# Designing a minibinder for a fasciclin domain-containing protein

The target is a fasciclin domain-containing protein from *Oceaniferula marina*, or possibly one domain of it.

Target sequence: MNTTVKTACVTLFASSFITTASLAGGCGGSGGETAAHKNSAKQSTVMTASSTSNQQNLVSIAAGNKDFSTLVAAAKAAGLVEALSGDGPFTIFAPTNDAFAKLPEGTVESLLKPENKEKLTKILTYHVVPGKVMAADVKAGEAKTLEGSTLDIGVKEGTVTVDKAKVIKTDIVGSNGVIHVIDQVILP

Starting binder: SYYYKNDRIARIIARAFRMIIYEAKKKYGISREDAERMRDEFVLDYPEDLHPLMRKYAKEDIDEVFQ

Predicted starting complex, target first:
């Protein structure tokens, strides 16, 4: 059969996340462009717009936000995209690019060497807690990570911390969990 | 400093790409031409203002992996 099949399979699936737009002409007619002008007959058309409300999974949400470019690249290199696209639920404490910039220069680049893949994986899975923990449900204490060790969650004057990092944005909900944005990379 | 920040981000992303092509070469025996196609798809997942720097560093990565 041929070697082209291996390469084509890898490259062709990159664009398949746009399938949420599907089809069926009746659906498009009511949810589309002109529905905003009429508010009296909103019921008589098909109400399938709610069936197109699929939330993106957490990895897709992170990939669509440029502030997580470093995190997404590291997760791809560690081979974690598929695992974190699973059913979960997961709570991800996502450091921003600025959070990664606080690490000593060369630190992230060193983790991205093939010999350090296991260490990279441990650090990334330390940012993931099994279960869906919304900001309102957060309590001070320890939370077990996918890496196996625990995070130290602090709640002080309305500010949530995980280890030394501050949570700066909360409750970015995806189909398989929730993302909370942190201002530093946390280490096991 | 904006250019410095984008340069650092692009270098990190390119080093992630290097790990990906290194493993693909090891596991599947991909060619340099395969890695160049993978680079072109990989770059599209990131903001356009990073693309020139990502391509610069990805060229270095491909050259390193495929000598």
């Amino acid at each position: 059969m041929n070697t082209t099949v291996k390469t084509a399979c890898v490259t062709l699936f990159a664009s398949s996340f746009i399938t949420t737009a599907s089809l069926a002409g009746g659906c498009g007619g009511s949810g589309g462009e002109t529905a905003a002008h009429k508010n009296s007959a909103k019921q008589s058309t098909v109400m399938t717009a709610s069936s197109t409300s699929n939330q993106q999974n957490l990895v897709s949400i992170a990939a669509g936000n440029k502030d997580f470019s470093t995190l997404v690249a590291a997760a791809k290199a560690a081979g974690l995209v598929e695992a974190l696209s699973g059913d979960g639920p997961f709570t991800i404490f996502a450091p921003t690019n600025d959070a990664f910039a606080k690490l000593p220069e060369g630190t992230v680049e060193s983790l991205l060497k093939p010999e350090n893949k296991e260490k990279l994986t441990k650090i990334l899975t330390y940012h993931v807690v099994p279960g869906k923990v919304m900001a309102a449900d957060v309590k001070a204490g320890e939370a077990k990570t996918l890496e196996g060790s625990t995070l130290d969650i602090g709640v002080k004057e309305g500010t949530v911390t995980v280890d030394k990092a501050k949570v700066i944005k909360t409750d970015i909900v995806g189909s398989n969990g929730v993302i909370h944005v942190i201002d530093q990379v946390i280490l096991p | 400093s904006y250019y410095y920040k984008n340069d650092r981000i692009a270098r990190i992303i390119a080093r992630a790409f290097r790990m990906i092509i290194y493993e693909a070469k090891k596991k599947y025996g991909i060619s340099r031409e395969d890695a160049e196609r993978m680079r072109d798809e990989f770059v599209l997942d990131y903001p356009e203002d990073l693309h020139p720097l990502m391509r610069k560093y990805a060229k270095e990565d491909i050259d390193e992996v495929f000598q």

All structures and binding outcomes here come from computation, not measurement.

## Helix 1 and the loop after helix 2

What happens when the binder receives Ile9Asn and Asp49Glu? It underperforms the starting design in silico, so the start remains the running best. Glu49, in helix 3, gains a salt bridge to target Lys66. In helix 1, however, Asn9 only grazes target Asn97, where isoleucine rested, and binder Arg8 loses a backbone hydrogen bond to target Leu103.

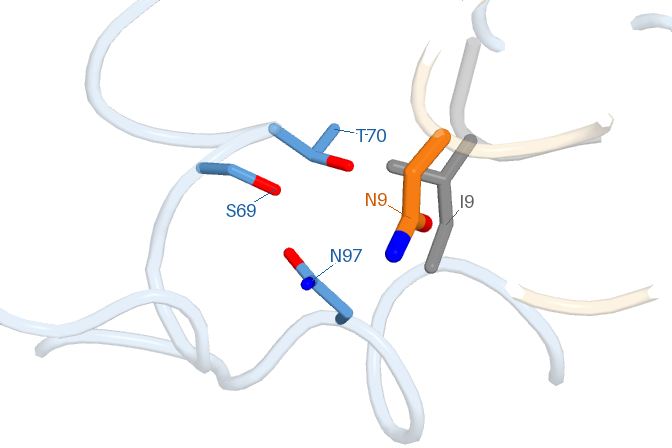
Ile9Asn near target Ser69, Thr70 and Asn97, with the old side chain gray, the new one orange and target residues blue. Dashes in these pictures mark polar contacts in a single prediction; the text goes by what most predictions agree on, which may be fewer bonds.

How do Ala16Tyr, Tyr22Leu and Tyr28Asp fare? The set is predicted to be severely damaging and is dropped. No reliable binding arrangement emerges. Binder Ala16 sat against target Ala73 and Leu112, where tyrosine may not fit, but Tyr22's contact with target Pro114 could also matter.

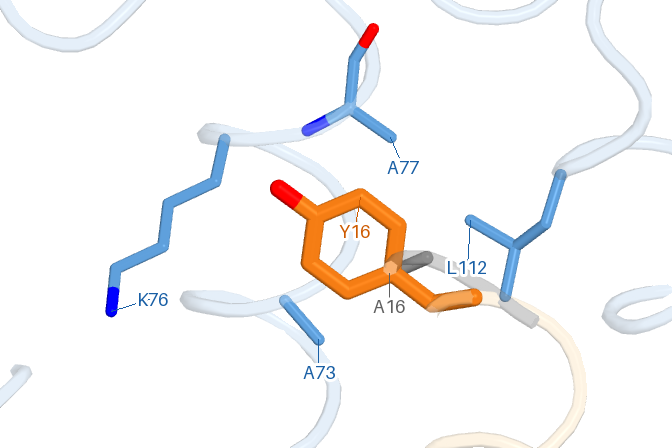
Ala16Tyr beside target Ala73, Lys76, Ala77 and Leu112.

What about Met19Tyr, Tyr28His and Glu41Asp? This variant falls far behind in silico and cannot be placed reliably. Binder Met19 nestled among target Ala77, Leu112, Lys113, Pro114, Lys117 and Leu120, while the other edited residues had little contact. A rigid ring may suit that pocket less than flexible methionine.

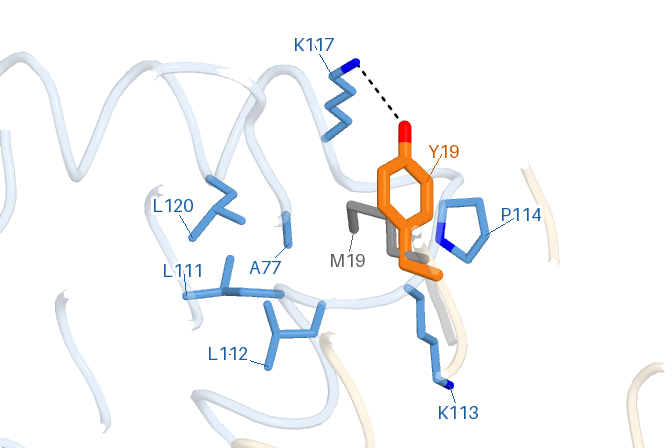
Met19Tyr among target Ala77, Leu112, Pro114 and Leu120.

What follows from Arg15Ser, Ala16Gly, Arg18Asn and Met19Leu? Heavy damage is predicted, and the edits are discarded. Binder Arg15, Ala16 and Met19 all leaned on target Leu112. The variant's position is uncertain, but shorter side chains could uncover that leucine, and glycine tends to destabilize helices.

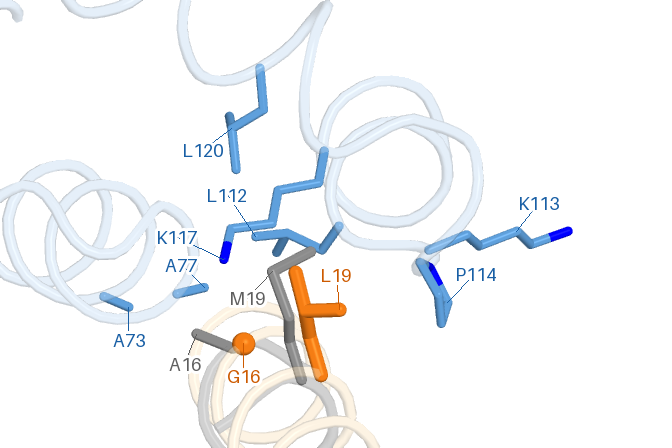
Met19Leu and Ala16Gly near target Ala73, Ala77 and Leu112.

How does the binder respond to Tyr22Asp and Tyr46Arg? It underperforms badly in silico, despite extra contacts from binder Lys5 and Ile13. Asp22 keeps only a trace of tyrosine's contact with target Pro114. Arg46, in the loop, still meets target Ser69 but brings positive charge near target Lys76, a plausible source of repulsion.

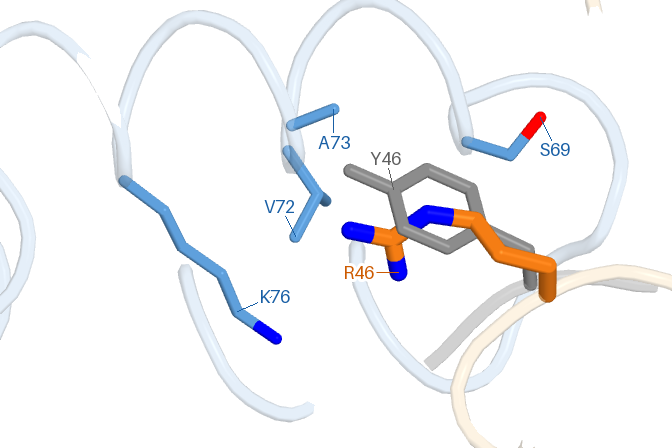
Tyr46Arg near target Ser69 and Lys76, with the old binder overlaid on the new pose.

Where do Arg8Met, Ile13Leu and Met19Ala lead? They are predicted to be very damaging, leaving no dependable model, and the start is retained. Methionine cannot make Arg8's side-chain hydrogen bonds to the target backbone at Ala101 and Leu103, and alanine probably leaves Met19's pocket empty. Leu13 also reshapes the side chain that touched target Ala73.

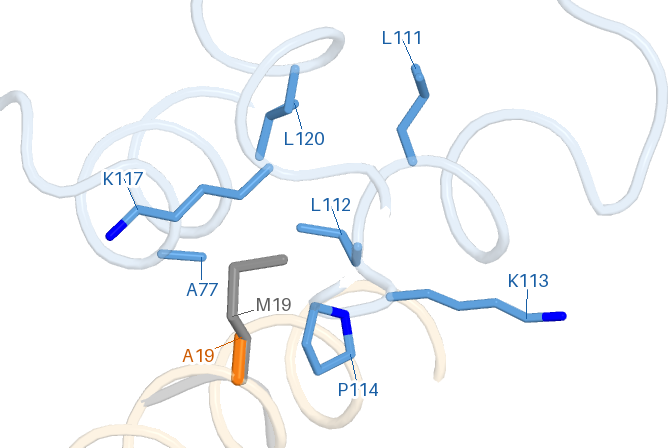
Met19Ala overlaid on the earlier pose, near target Ala77, Leu112 and Leu120.

## Position 46 and the flanking helices

What comes of Ile9Asn, Tyr46Phe and Asp49Glu? The combination outperforms the start in silico and becomes the running best. Where Tyr46 met only target Ser69, Phe46 also covers Val72, Ala73 and Lys76. The binder shifts, bringing its Phe42 and Asp45 against target Lys76, while Glu49 pairs with target Lys66.

Only Tyr46Phe separates this round from the first, so it makes the difference in this background. Losing the hydroxyl probably lets the ring settle onto a largely nonpolar surface.

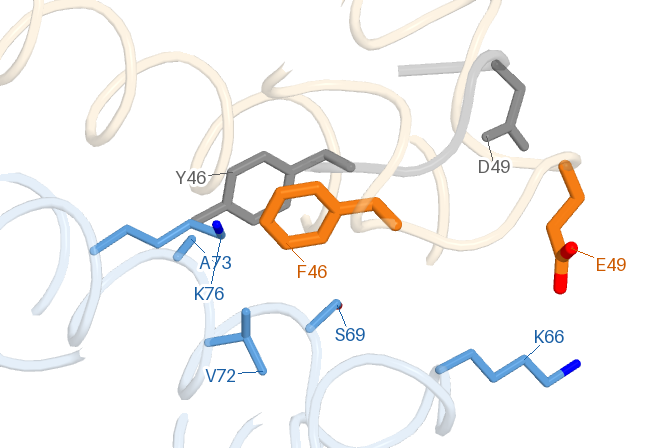
Tyr46Phe and Asp49Glu with target Lys66, Ser69, Val72, Ala73 and Lys76.

What do Glu23Asp and Phe46Asp do? They underperform the running best by a wide margin in silico, with no trustworthy placement. Aspartate is a poor substitute for the ring over target Val72 and Ala73. At binder position 23, it may be too short to keep glutamate's salt bridge with target Lys117.

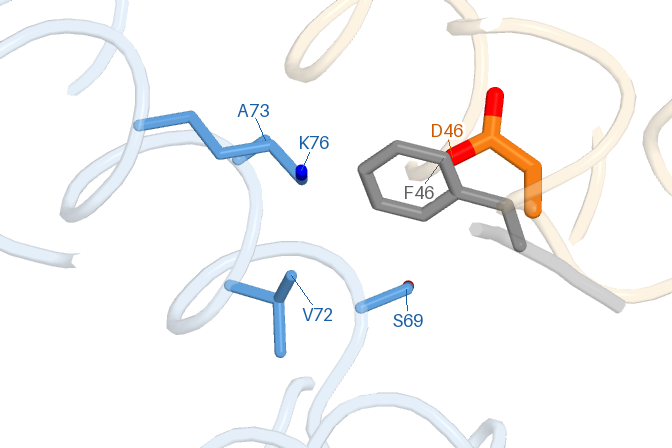
Phe46Asp overlaid on the earlier pose, near target Ser69, Val72, Ala73 and Lys76.

And Ile12Leu with Glu41Ala and Asp45Asn? The prediction is again severe damage, with the complex unresolved. Neutral Asn45 cannot retain the salt bridge to target Lys76, and Leu12 alters the side chain that met target Val108. Either could contribute, and the running best stays.

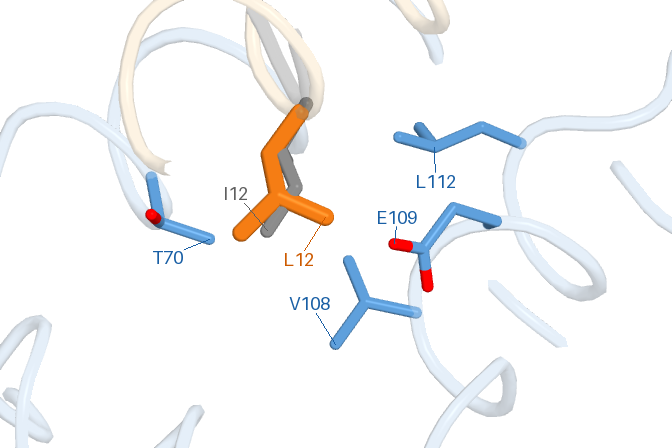
Ile12Leu overlaid on the earlier pose, near target Thr70, Val108, Glu109 and Leu112.

## The rim and outer surface

How do Lys26Glu, Ile30Ala, Asp40Arg and Asp61Ser perform? Together they are predicted to be advantageous, and all are carried forward. The binder shifts, yet none of these positions steadily touches the target before or after. The contacts do not explain the gain.

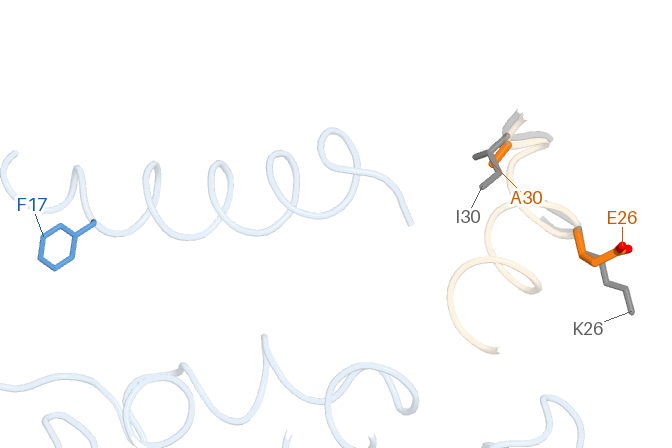
Ile30Ala and Lys26Glu, with target Phe17.

What does Arg39Lys do alone? It is predicted to be tolerated, performing about the same, and is not adopted. This helix 2 edit preserves charge at a position without steady target contact. Elsewhere, binder Arg8 slips off target Ala101.

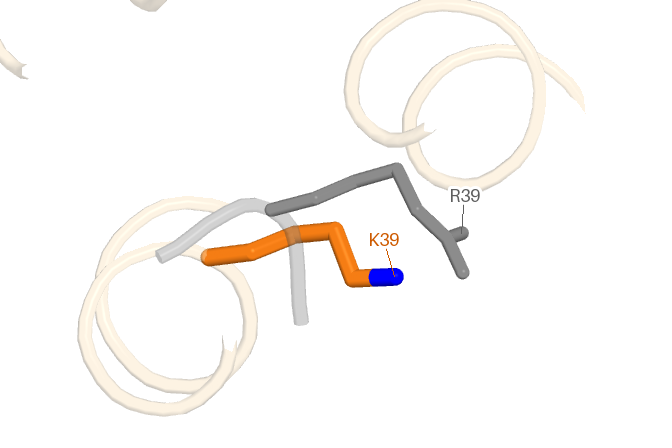
Arg39Lys, with no target residue close enough to show.

What is the effect of Asn6Glu? It outperforms the running best in silico and is kept. Asn6 brushed target Lys66, whereas Glu6 has no lasting contact. Binder Arg15 gains contact with target Glu109 and binder Pro47 with target Gly64, though Arg8 leaves target Ala101. The benefit seems indirect, perhaps through longer-range attraction to Lys66.

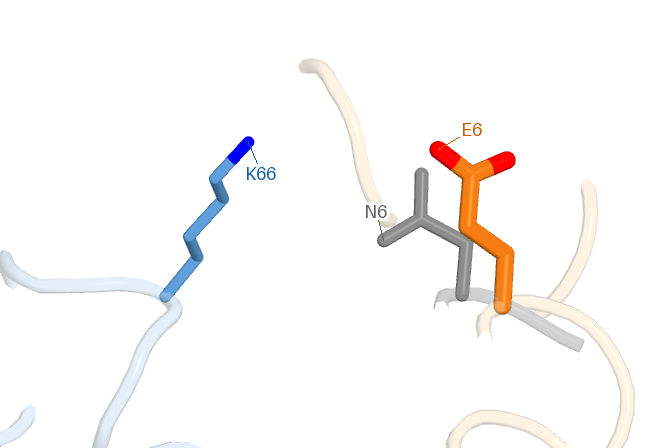
Asn6Glu near target Lys66.

## Helix 1, helix 2 and the adjoining loop

How do Tyr28Leu and Phe46Ser turn out? They are predicted to be highly damaging and are rejected, with no credible complex obtained. Binder Tyr28 only skimmed target Cys9, so the likelier cause is small, polar Ser46 uncovering the patch that phenylalanine occupied.

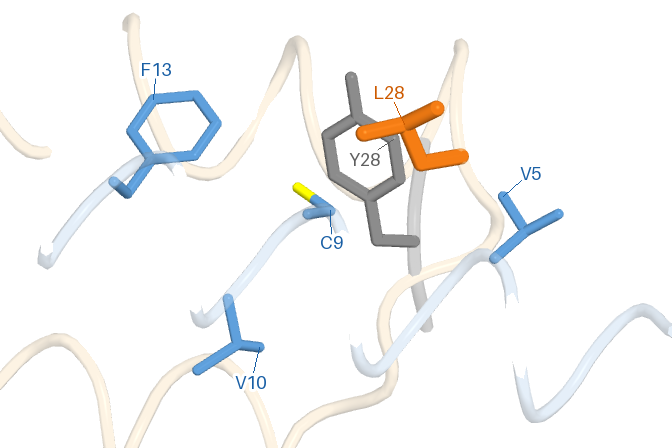
Tyr28Leu near target Val5, Cys9, Val10 and Phe13.

What results from Asn9His, Ile12Leu and Met38Leu? The variant greatly underperforms in silico and is set aside. Binder Asn9, by now hydrogen-bonded to target Ser69 and Thr70, keeps only the Ser69 bond as histidine. Leu12 and Leu38 touch more of the target, but the binder moves, breaking its Lys5 salt bridge to target Asp98 and separating its Met19 from target Leu120. These losses may outweigh the local gains.

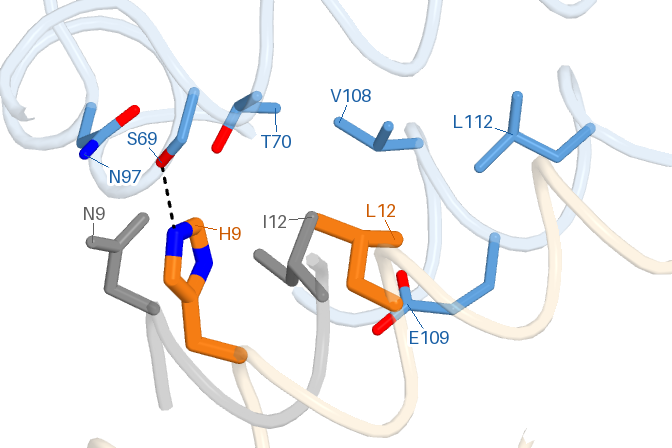
Asn9His and Ile12Leu near target Ser69, Thr70, Val108 and Leu112.

What happens with Ile12Trp and Arg39Lys? The pair is predicted to be advantageous and forms the new running best. Ile12 rested on target Val108; Trp12 also reaches Thr70, Phe100, Ala101 and Glu109, and hydrogen-bonds to Glu109. Binder Arg8 gains a salt bridge to target Asp98, although Ala16 parts from target Leu112. Since Arg39Lys was neutral earlier, tryptophan probably supplies the benefit, combining a broad nonpolar ring with a hydrogen-bond donor.

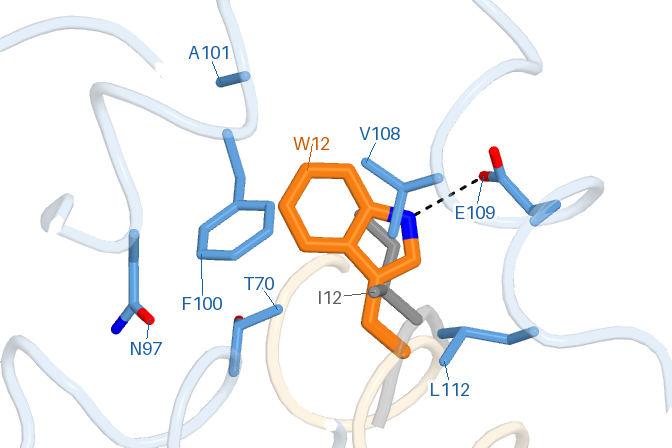
Ile12Trp among target Thr70, Phe100, Ala101, Val108 and Glu109.

How do Trp12Phe, Arg37Glu, Met38Glu and Phe46Asn compare? They underperform in silico and are not kept. Phe12 still lies against target Thr70, Phe100 and Val108 but lacks the hydrogen bond to Glu109. Asn46 merely grazes target Ser69, giving up the rest of phenylalanine's patch, and the binder shifts. Positions 37 and 38 make no steady contact, so the ring replacements are the likelier causes.

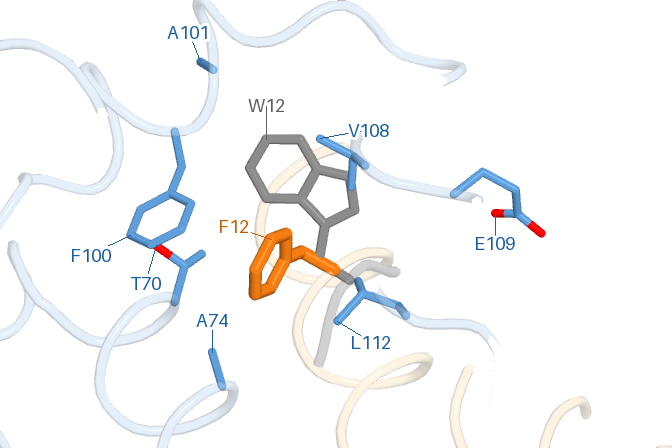
Trp12Phe among target Thr70, Ala74, Phe100, Val108 and Leu112.

## The whole interface

The best design overall comes from the Ile12Trp and Arg39Lys round. It also carries Asn6Glu, Ile9Asn, Lys26Glu, Ile30Ala, Asp40Arg, Tyr46Phe, Asp49Glu and Asp61Ser. It far outperforms the start in silico, with a confidently predicted interface.

Final binder: SYYYKEDRNARWIARAFRMIIYEAKEKYGASREDAERMKREFVLDFPEELHPLMRKYAKESIDEVFQ

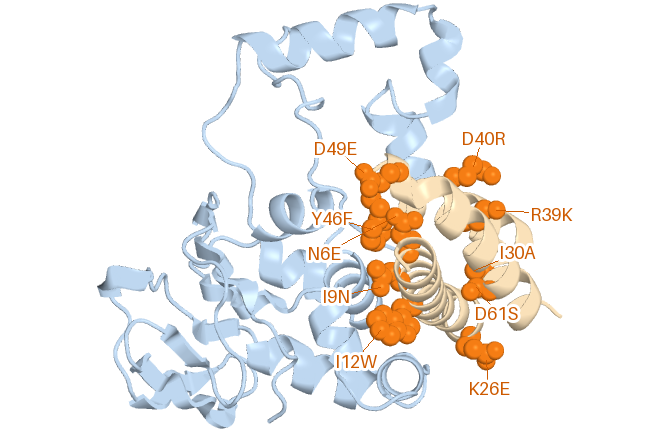
The final complex, with the target pale blue, the binder pale orange and side chains that differ from the start as orange spheres.

## What the target wants

The predictions favor tryptophan at binder position 12, against target Phe100, Val108 and Glu109, and phenylalanine at 46, over target Val72 and Ala73. Between them, the modelled interface uses small Ala16, nonpolar Ile13 and Ile20, and flexible Met19, which fills the pocket by target Leu112 and Leu120.

Around this core, the predictions favor complementary charges. Binder Lys5 and Arg8 meet target Asp98, while binder Glu23, Asp45 and Glu49 meet target Lys117, Lys76 and Lys66, respectively.

They disfavor charged or small polar residues at binder position 46, replacing Met19 or Ala16, and shortening or neutralizing the acids at 23 and 45. These cautions come from combined edits, so each individual cause remains an inference.